Mutating an antibody against an AlpA family regulator

The target is an AlpA family transcriptional regulator from Citricoccus muralis: MEEDQLYRPGPTAEYLGSTVNTLAYWRYVGQGPAFIKIGRNVSYRGSDVKAWLQAQTRTRTGEHASA

The starting binder is an antibody Fv: VH: QVQLQQSGPELVRPGASVKMSCKASGYTFTSYAIHWVKQRPGQALEWIGMIFIDVDLITLNQKFRGKATLNVDKSSNTAYMQLSSLTSEDSAVYYCARHRRGLDYWGQGTTLTVSS VL: DIQMTQSPASLSASVGETVTITCRASENILNSLTWYQQKQGKSPQLLVYNADKLAEGVPSRFSGSGSGTQFSLKINSLQPEDFGGYFCQHPGIFTLTFGGGTKLEVK

Backbone model:
């Protein structure tokens, strides 16, 4: 995922191993990566997705073992 | 065209360590996470852990903390998993898989046999 | 922690029958559910992602359905090549959870 590129929810979900529905839920409840909304169009900046992902970590060897 | 080629079978003694590899080709290696999965004979699939390659972020199943160590070599498009302090419970087939829309491409598996 | 309960564990059926395998999540996972097929001695293969989307090359006799906590894989008009193992999976971002599997055997 390129740092300065904008991605639609589909490609962002594929990168994260998630779904478009999960991303939409996170936006609604104020969770997940930072996003850019212009009208009805949602985009994610690569740097914001990576920063969010790294902020979810606890250690390099693991965190929550089950989900 | 996407392929994940795993290293060959391993026969080792209890207490040893083993390092297995998963070489990716046919796509941009850093674009998708690599997962590792264990399957004992006749058993269900068990998730070991994953790596987000472009940010070097590793997540392990708690059951495998201290057992498994994940690494990548971006220059050779290769993911590695090391298993330590081997016991007979570690005898299994180990898969690597790419996650994009589910685990859409799997390696052929590496069979590990831990034998006295 | 999200647990996936898959049923049945074993199922016998004849060629031409229609079968359904179910998977239940311990909490709402929206449509984040994936199905895999694994034939004896082979790597798993992706069948369905996002609960109801067929992977490329998967025959249309396979279909996935469900959302929230209840999911199903349906196989219409079983073919000889459909016998084997089936697994559901929830792909959490930091953890993946597999169901216990279903062995589909010829009657």
């Amino acid at each position: 995922m390129e740092e300065d590129q904008l991605y639609r929810p589909g490609p962002t979900a594929e990168y994260l191993g998630s779904t478009v529905n999960t991303l939409a839920y996170w936006r609604y409840v104020g969770q997940g990566p930072a996003f850019i909304k212009i009208g009805r169009n949602v985009s994610y900046r690569g740097s914001d997705v990576k920063a969010w992902l790294q902020a979810q970590t606890r250690t390099r060897t693991g965190e929550h073992a089950s989900a | 065209q996407v392929q994940l080629q795993q290293s060959g079978p391993e026969l080792v003694r209890p207490g040893a360590s083993v390092k297995m590899s998963c070489k990716a080709s046919g796509y941009t290696f850093t674009s998708y996470a690599i997962h590792w999965v264990k399957q004992r004979p006749g058993q269900a699939l068990e998730w070991i852990g994953m790596i987000f390659i472009d940010v070097d972020l590793i997540t392990l199943n708690q059951k495998f903390r201290g057992k498994a160590t994940l690494n990548v070599d971006k220059s050779s498009n290769t993911a590695y998993m090391q298993l330590s302090s081997l016991t007979s419970e570690d005898s299994a087939v180990y898969y690597c898989a790419r996650h994009r829309r589910g685990l859409d491409y799997w390696g052929q598996g590496t069979t590990l046999t831990v034998s006295s | 922690d999200i647990q996936m309960t898959q049923s049945p564990a074993s199922l016998s059926a004849s060629v031409g029958e229609t079968v359904t395998i179910t998977c239940r999540a311990s909490e709402n996972i929206l449509n984040s559910l994936t199905w895999y097929q694994q034939k004896q001695g082979k790597s798993p293969q992706l069948l369905v992602y996002n609960a109801d989307k067929l992977a490329e090359g998967v025959p249309s006799r396979f279909s996935g359905s469900g959302s929230g906590t209840q999911f199903s894989l349906k196989i219409n008009s079983l073919q000889p090549e459909d016998f084997g193992g089936y697994f559901c999976q929830h792909p959490g971002i930091f953890t993946l959870t597999f169901g216990g599997g279903t062995k589909l055997e010829v009657k």

All structures and outcomes here are computed, with each effect judged by comparing predicted interfaces rather than by experiment. Antibody residues are numbered sequentially along each chain and prefixed H: (heavy) or L: (light), while target residues have no prefix.

In CDR-L1, L:Asn31 hydrogen bonds to the target's Thr19 and Asn21. Is L:N31D predicted to bind better, worse or the same? Better. The aspartate keeps both bonds and adds close contact with Thr19, while L:Leu30 picks up Tyr25 and L:Asn50 picks up Thr19. A carboxylate may accept these hydrogen bonds more strongly than an amide. This variant becomes the parent sequence, the best design so far and the base for further mutations.

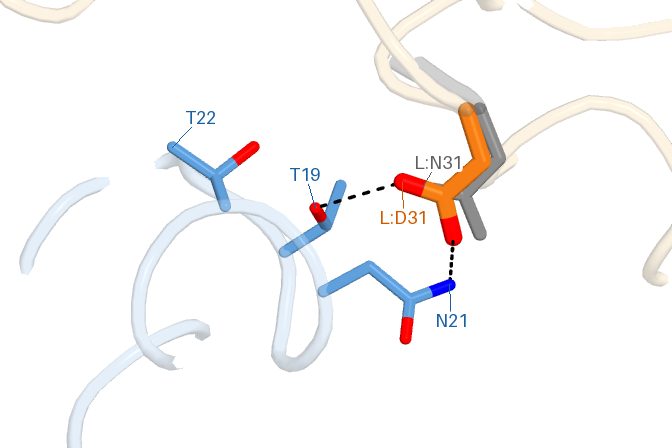
L:N31D beside Thr19, Asn21 and Thr22, with the old side chain gray, the new one orange and target residues blue. Each close-up shows one of several predicted models, with close polar atoms joined by dashes; a bond that most other predictions lack is treated as absent in the text.

In CDR-H3, H:Arg101 lies against Glu14 and forms a salt bridge with it. Would H:R101G make a stronger or weaker binder in the model? Weaker. Glycine hardly reaches Glu14, and the loss of both the positive charge and the long side chain probably explains the drop.

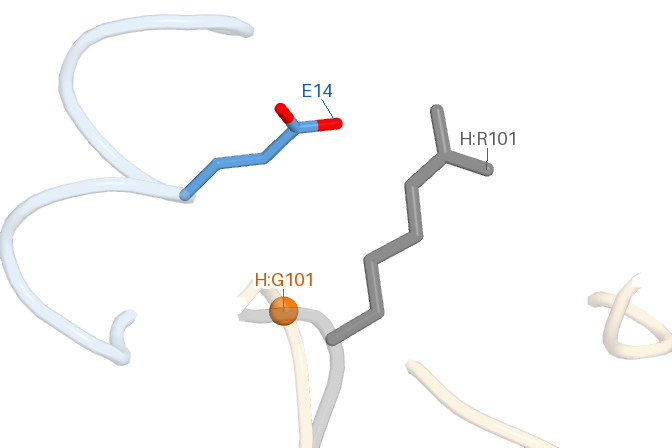
H:R101G with the target's Glu14.

H:Asp56, in CDR-H2, has no consistent target contact in the parent sequence. Is H:D56R expected to bind more tightly? No, predicted binding is essentially unchanged. Arginine finds no lasting partner either, which may be why reversing the charge matters so little. The aspartate stays.

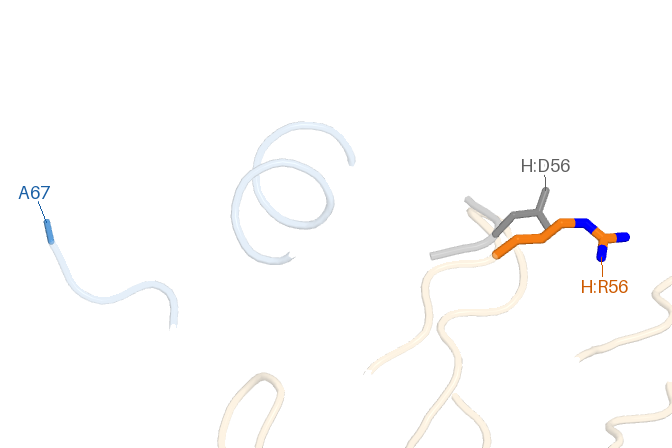
H:D56R with the target's Ala67.

Does H:D56N, which turns that same unengaged aspartate into a neutral amide, damage predicted binding? It doesn't; binding is stable. Asparagine also makes no regular contact, so this position seems indifferent to charge. The parent sequence is kept.

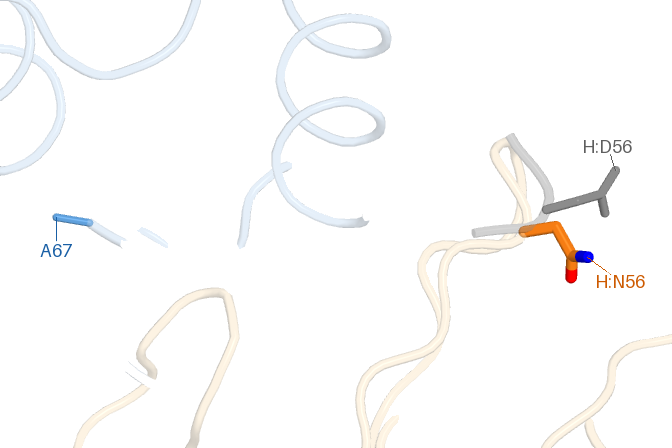
H:D56N with the target's Ala67.

H:Arg100, in CDR-H3, also rests against Glu14 and pairs with its charge. Does H:R100N increase predicted binding, decrease it or leave it unchanged? It decreases it sharply. The short, neutral asparagine only grazes Glu14. The neighboring arginine apparently cannot make up for the lost salt bridge.

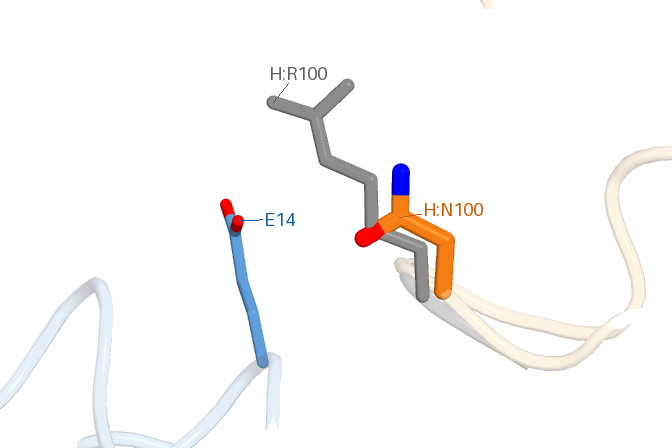
H:R100N with the target's Glu14.

Next door, H:His99 sits against Gly17 in a target loop. Is H:H99Q a better binder than the parent sequence? Yes, it is predicted to be better. Glutamine keeps the Gly17 contact and adds hydrogen bonds to the backbone of Tyr15 and Leu16. Its flexible side chain likely reaches main-chain groups that the rigid ring could not. The mutation joins the parent sequence.

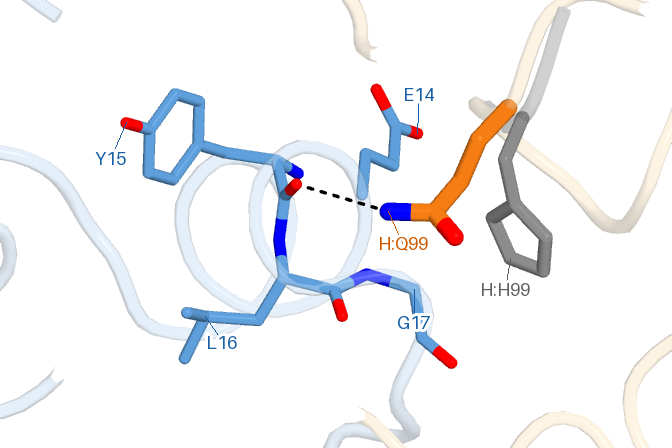
H:H99Q with the target's Glu14, Tyr15, Leu16 and Gly17.

In CDR-H2, H:Phe52 nestles against Tyr15, Leu16 and Leu53. Does H:F52G come out better, worse or the same? Far worse, by the prediction. Glycine holds no contact, the binding pose moves, and H:Gln99 loses both backbone hydrogen bonds. The ring seems to cover a hydrophobic patch and, in doing so, position the rest of the antibody.

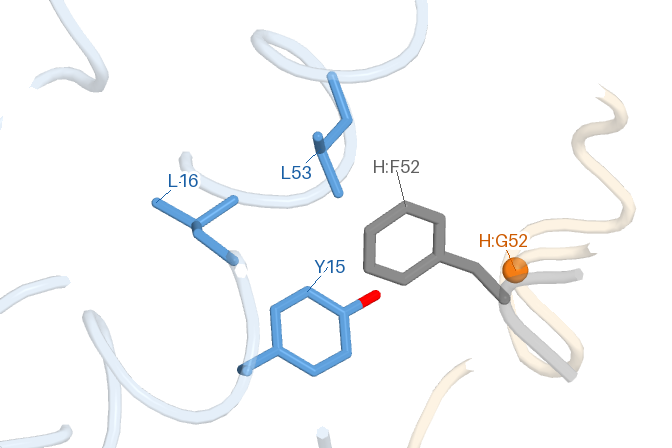
H:F52G with the target's Tyr15, Leu16 and Leu53.

H:Asp54, in the same loop, touches Tyr15, hydrogen bonds to it and to the Met1 backbone, and forms a salt bridge with Lys50. Would H:D54E strengthen or weaken modelled binding? It weakens it greatly. Glutamate keeps those polar links but leans on Lys50 instead of Tyr15, and the antibody shifts. H:Val55 gains contact with Gln54, while H:Phe52 loses Tyr15 and H:Gln99 loses its bond to that residue's backbone. One extra methylene may be enough to push the neighbors out of place.

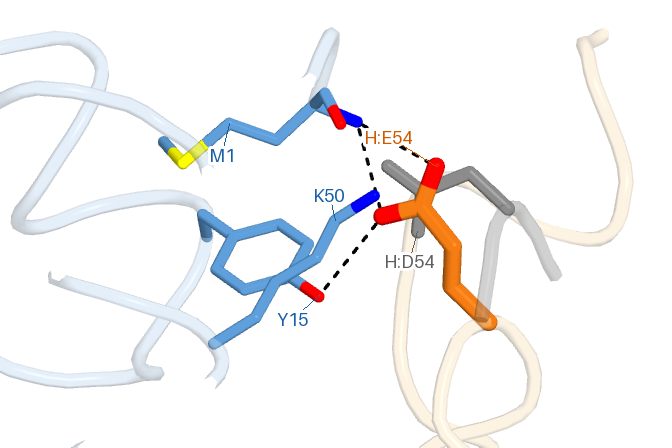
H:D54E with the target's Met1, Tyr15 and Lys50.

In CDR-H1, H:Tyr32 only brushes Glu14. Does H:Y32L bind more tightly than the parent sequence? No, the two are predicted to be about equal. Leucine has no dependable contact, suggesting that the tyrosine's light touch contributes little. The mutation is not kept.

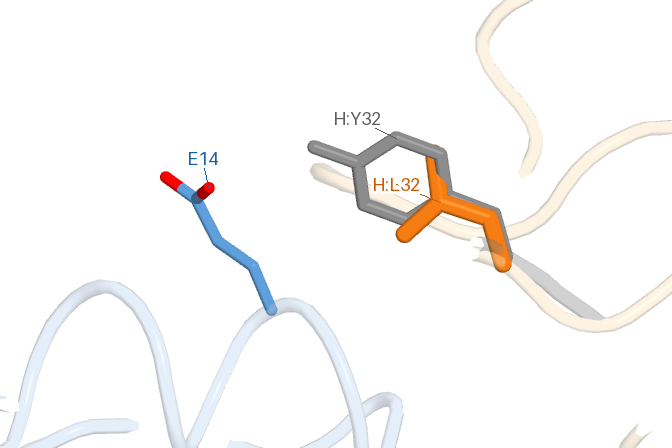
H:Y32L with the target's Glu14.

In CDR-L3, L:Phe94 contacts Leu53, Gln56, Thr57 and Arg60. Does L:F94L harm predicted binding? It doesn't; binding improves. Leucine stays against Leu53, Gln56 and Thr57 and lets go of Arg60. The contacts alone don't explain the gain, though a smaller hydrophobic side chain may fit this helix more comfortably. The parent sequence now carries L:F94L too.

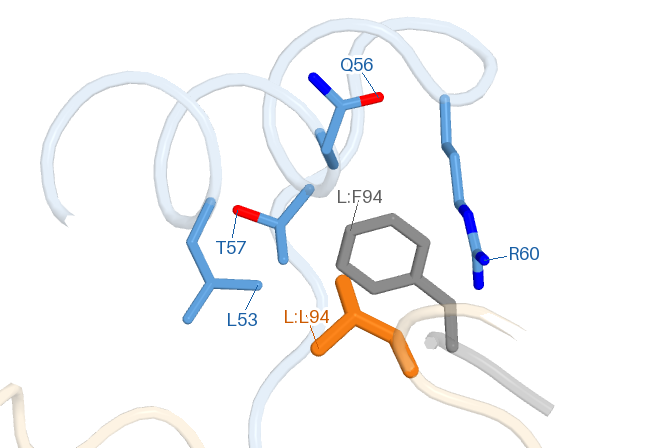
L:F94L with the target's Leu53, Gln56, Thr57 and Arg60.

H:R101D replaces an arginine that forms a salt bridge with Glu14. Is expected binding increased, decreased or unchanged? Decreased, by a wide margin. The aspartate puts a negative charge close to Glu14, and H:Gln99 loses its bond to the Leu16 backbone, although H:Val55 gains contact with Gln54. Glycine merely removed the attraction here, whereas aspartate probably adds repulsion.

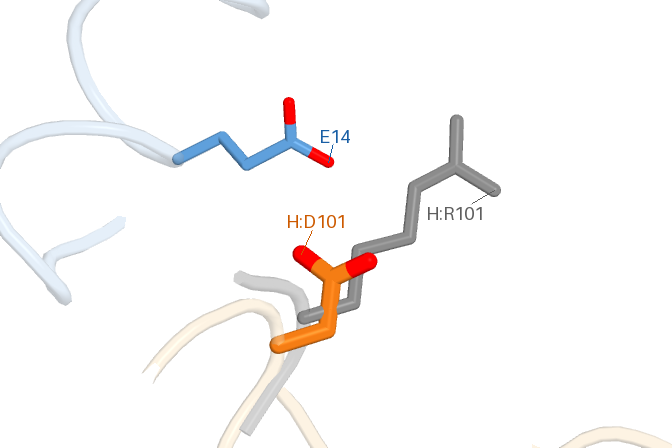
H:R101D with the target's Glu14.

In CDR-L1, L:Leu30 rests on Thr22 and Tyr25. Is L:L30F the better binder? No, it is predicted to be poorer. Phenylalanine touches the same two residues, so the contacts give no clear reason. A large, flat ring may suit this surface less well than a branched side chain.

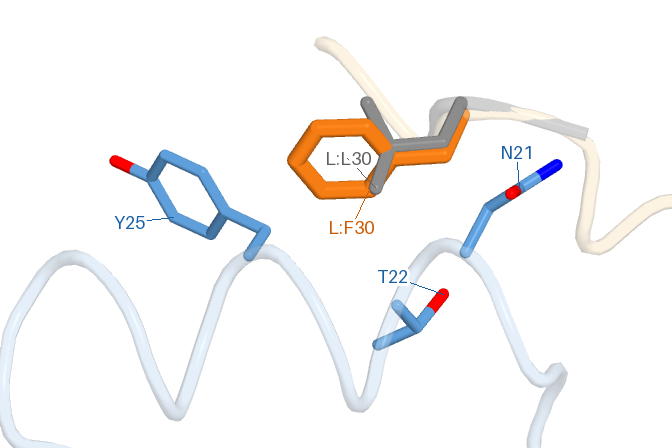
L:L30F with the target's Asn21, Thr22 and Tyr25.

L:Asn50, in CDR-L2, lies against Thr19. Is predicted binding with L:N50T better, worse or the same? About the same. Threonine preserves the contact, so either small polar residue seems adequate. The asparagine remains.

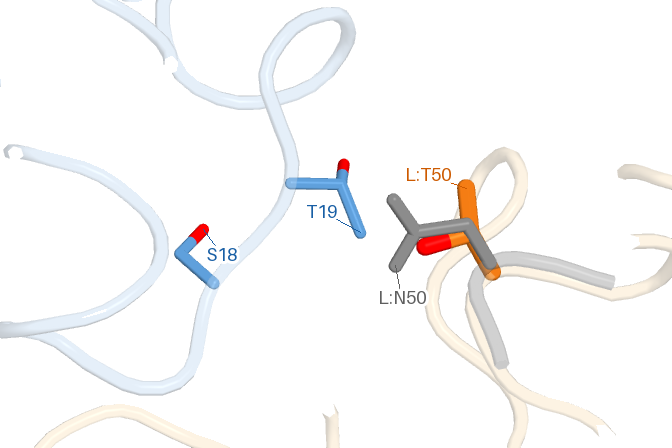
L:N50T with the target's Ser18 and Thr19.

In CDR-H2, H:Ile58 makes only glancing contact with Ala65, near the target's C-terminus. Would H:I58T give a stronger or weaker binder? Neither; the prediction is comparable to before. Threonine has no persistent contact, and there was probably little to lose. The parent sequence stands.

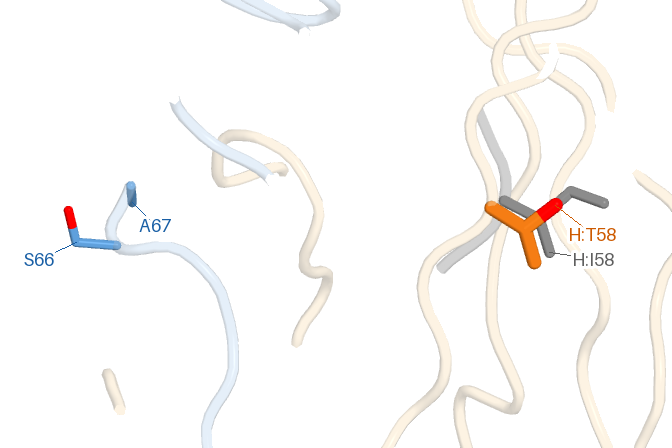
H:I58T with the target's Ser66 and Ala67.

L:L30Y puts tyrosine in place of the leucine that touches Thr22 and Tyr25. Does this variant bind more tightly? No, predicted binding is weaker. Tyrosine keeps Tyr25 but loses Thr22. Since phenylalanine also fared worse, the aromatic ring is a likelier cause than the hydroxyl alone.

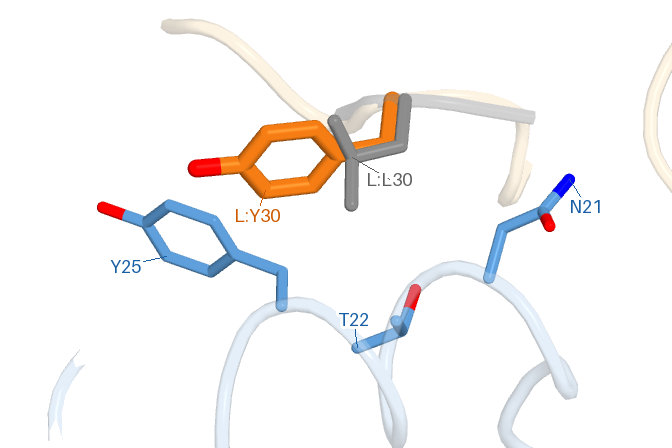
L:L30Y with the target's Asn21, Thr22 and Tyr25.

The best design combines L:N31D, H:H99Q and L:F94L. It has a confidently modelled interface and is predicted to bind far better than the starting antibody.

Its sequence is: VH: QVQLQQSGPELVRPGASVKMSCKASGYTFTSYAIHWVKQRPGQALEWIGMIFIDVDLITLNQKFRGKATLNVDKSSNTAYMQLSSLTSEDSAVYYCARQRRGLDYWGQGTTLTVSS VL: DIQMTQSPASLSASVGETVTITCRASENILDSLTWYQQKQGKSPQLLVYNADKLAEGVPSRFSGSGSGTQFSLKINSLQPEDFGGYFCQHPGILTLTFGGGTKLEVK

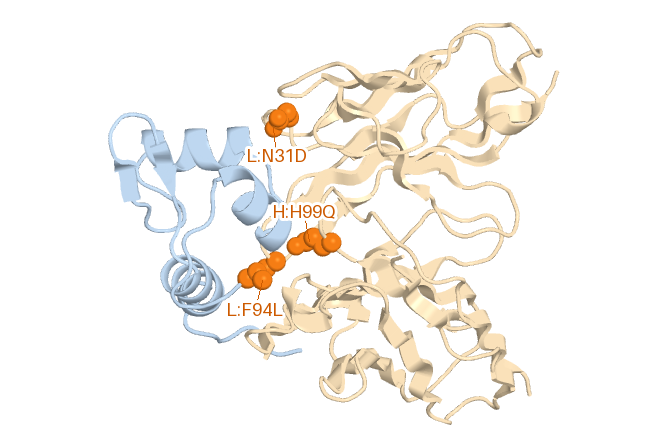
The whole final complex, with the target pale blue, the binder pale orange and side chains that differ from the start as orange spheres.

For this target, the predictions favor a hydrophobic center with well-matched polar groups around it. H:Phe52 covers Tyr15, Leu16 and Leu53, and should keep its bulk. Leucine is preferred to phenylalanine at L:94, against Leu53, Gln56 and Thr57, and to both aromatics tried at L:30, against Thr22 and Tyr25. H:Val55, H:Leu57 and L:Ile93 also lie against the target, the last on Leu16, Trp26 and Trp52, but none was varied.

Among the polar positions, the predictions favor arginines at both H:100 and H:101 for Glu14, a short aspartate at H:54 for Tyr15 and Lys50, glutamine at H:99 for the backbone around Leu16, and aspartate at L:31 for Thr19 and Asn21. H:32, H:56, H:58 and L:50 tolerate the changes tried but gain nothing from them. The changes to avoid are removing either arginine or putting an acid beside Glu14, stripping the ring from H:52, lengthening H:54 and placing an aromatic at L:30.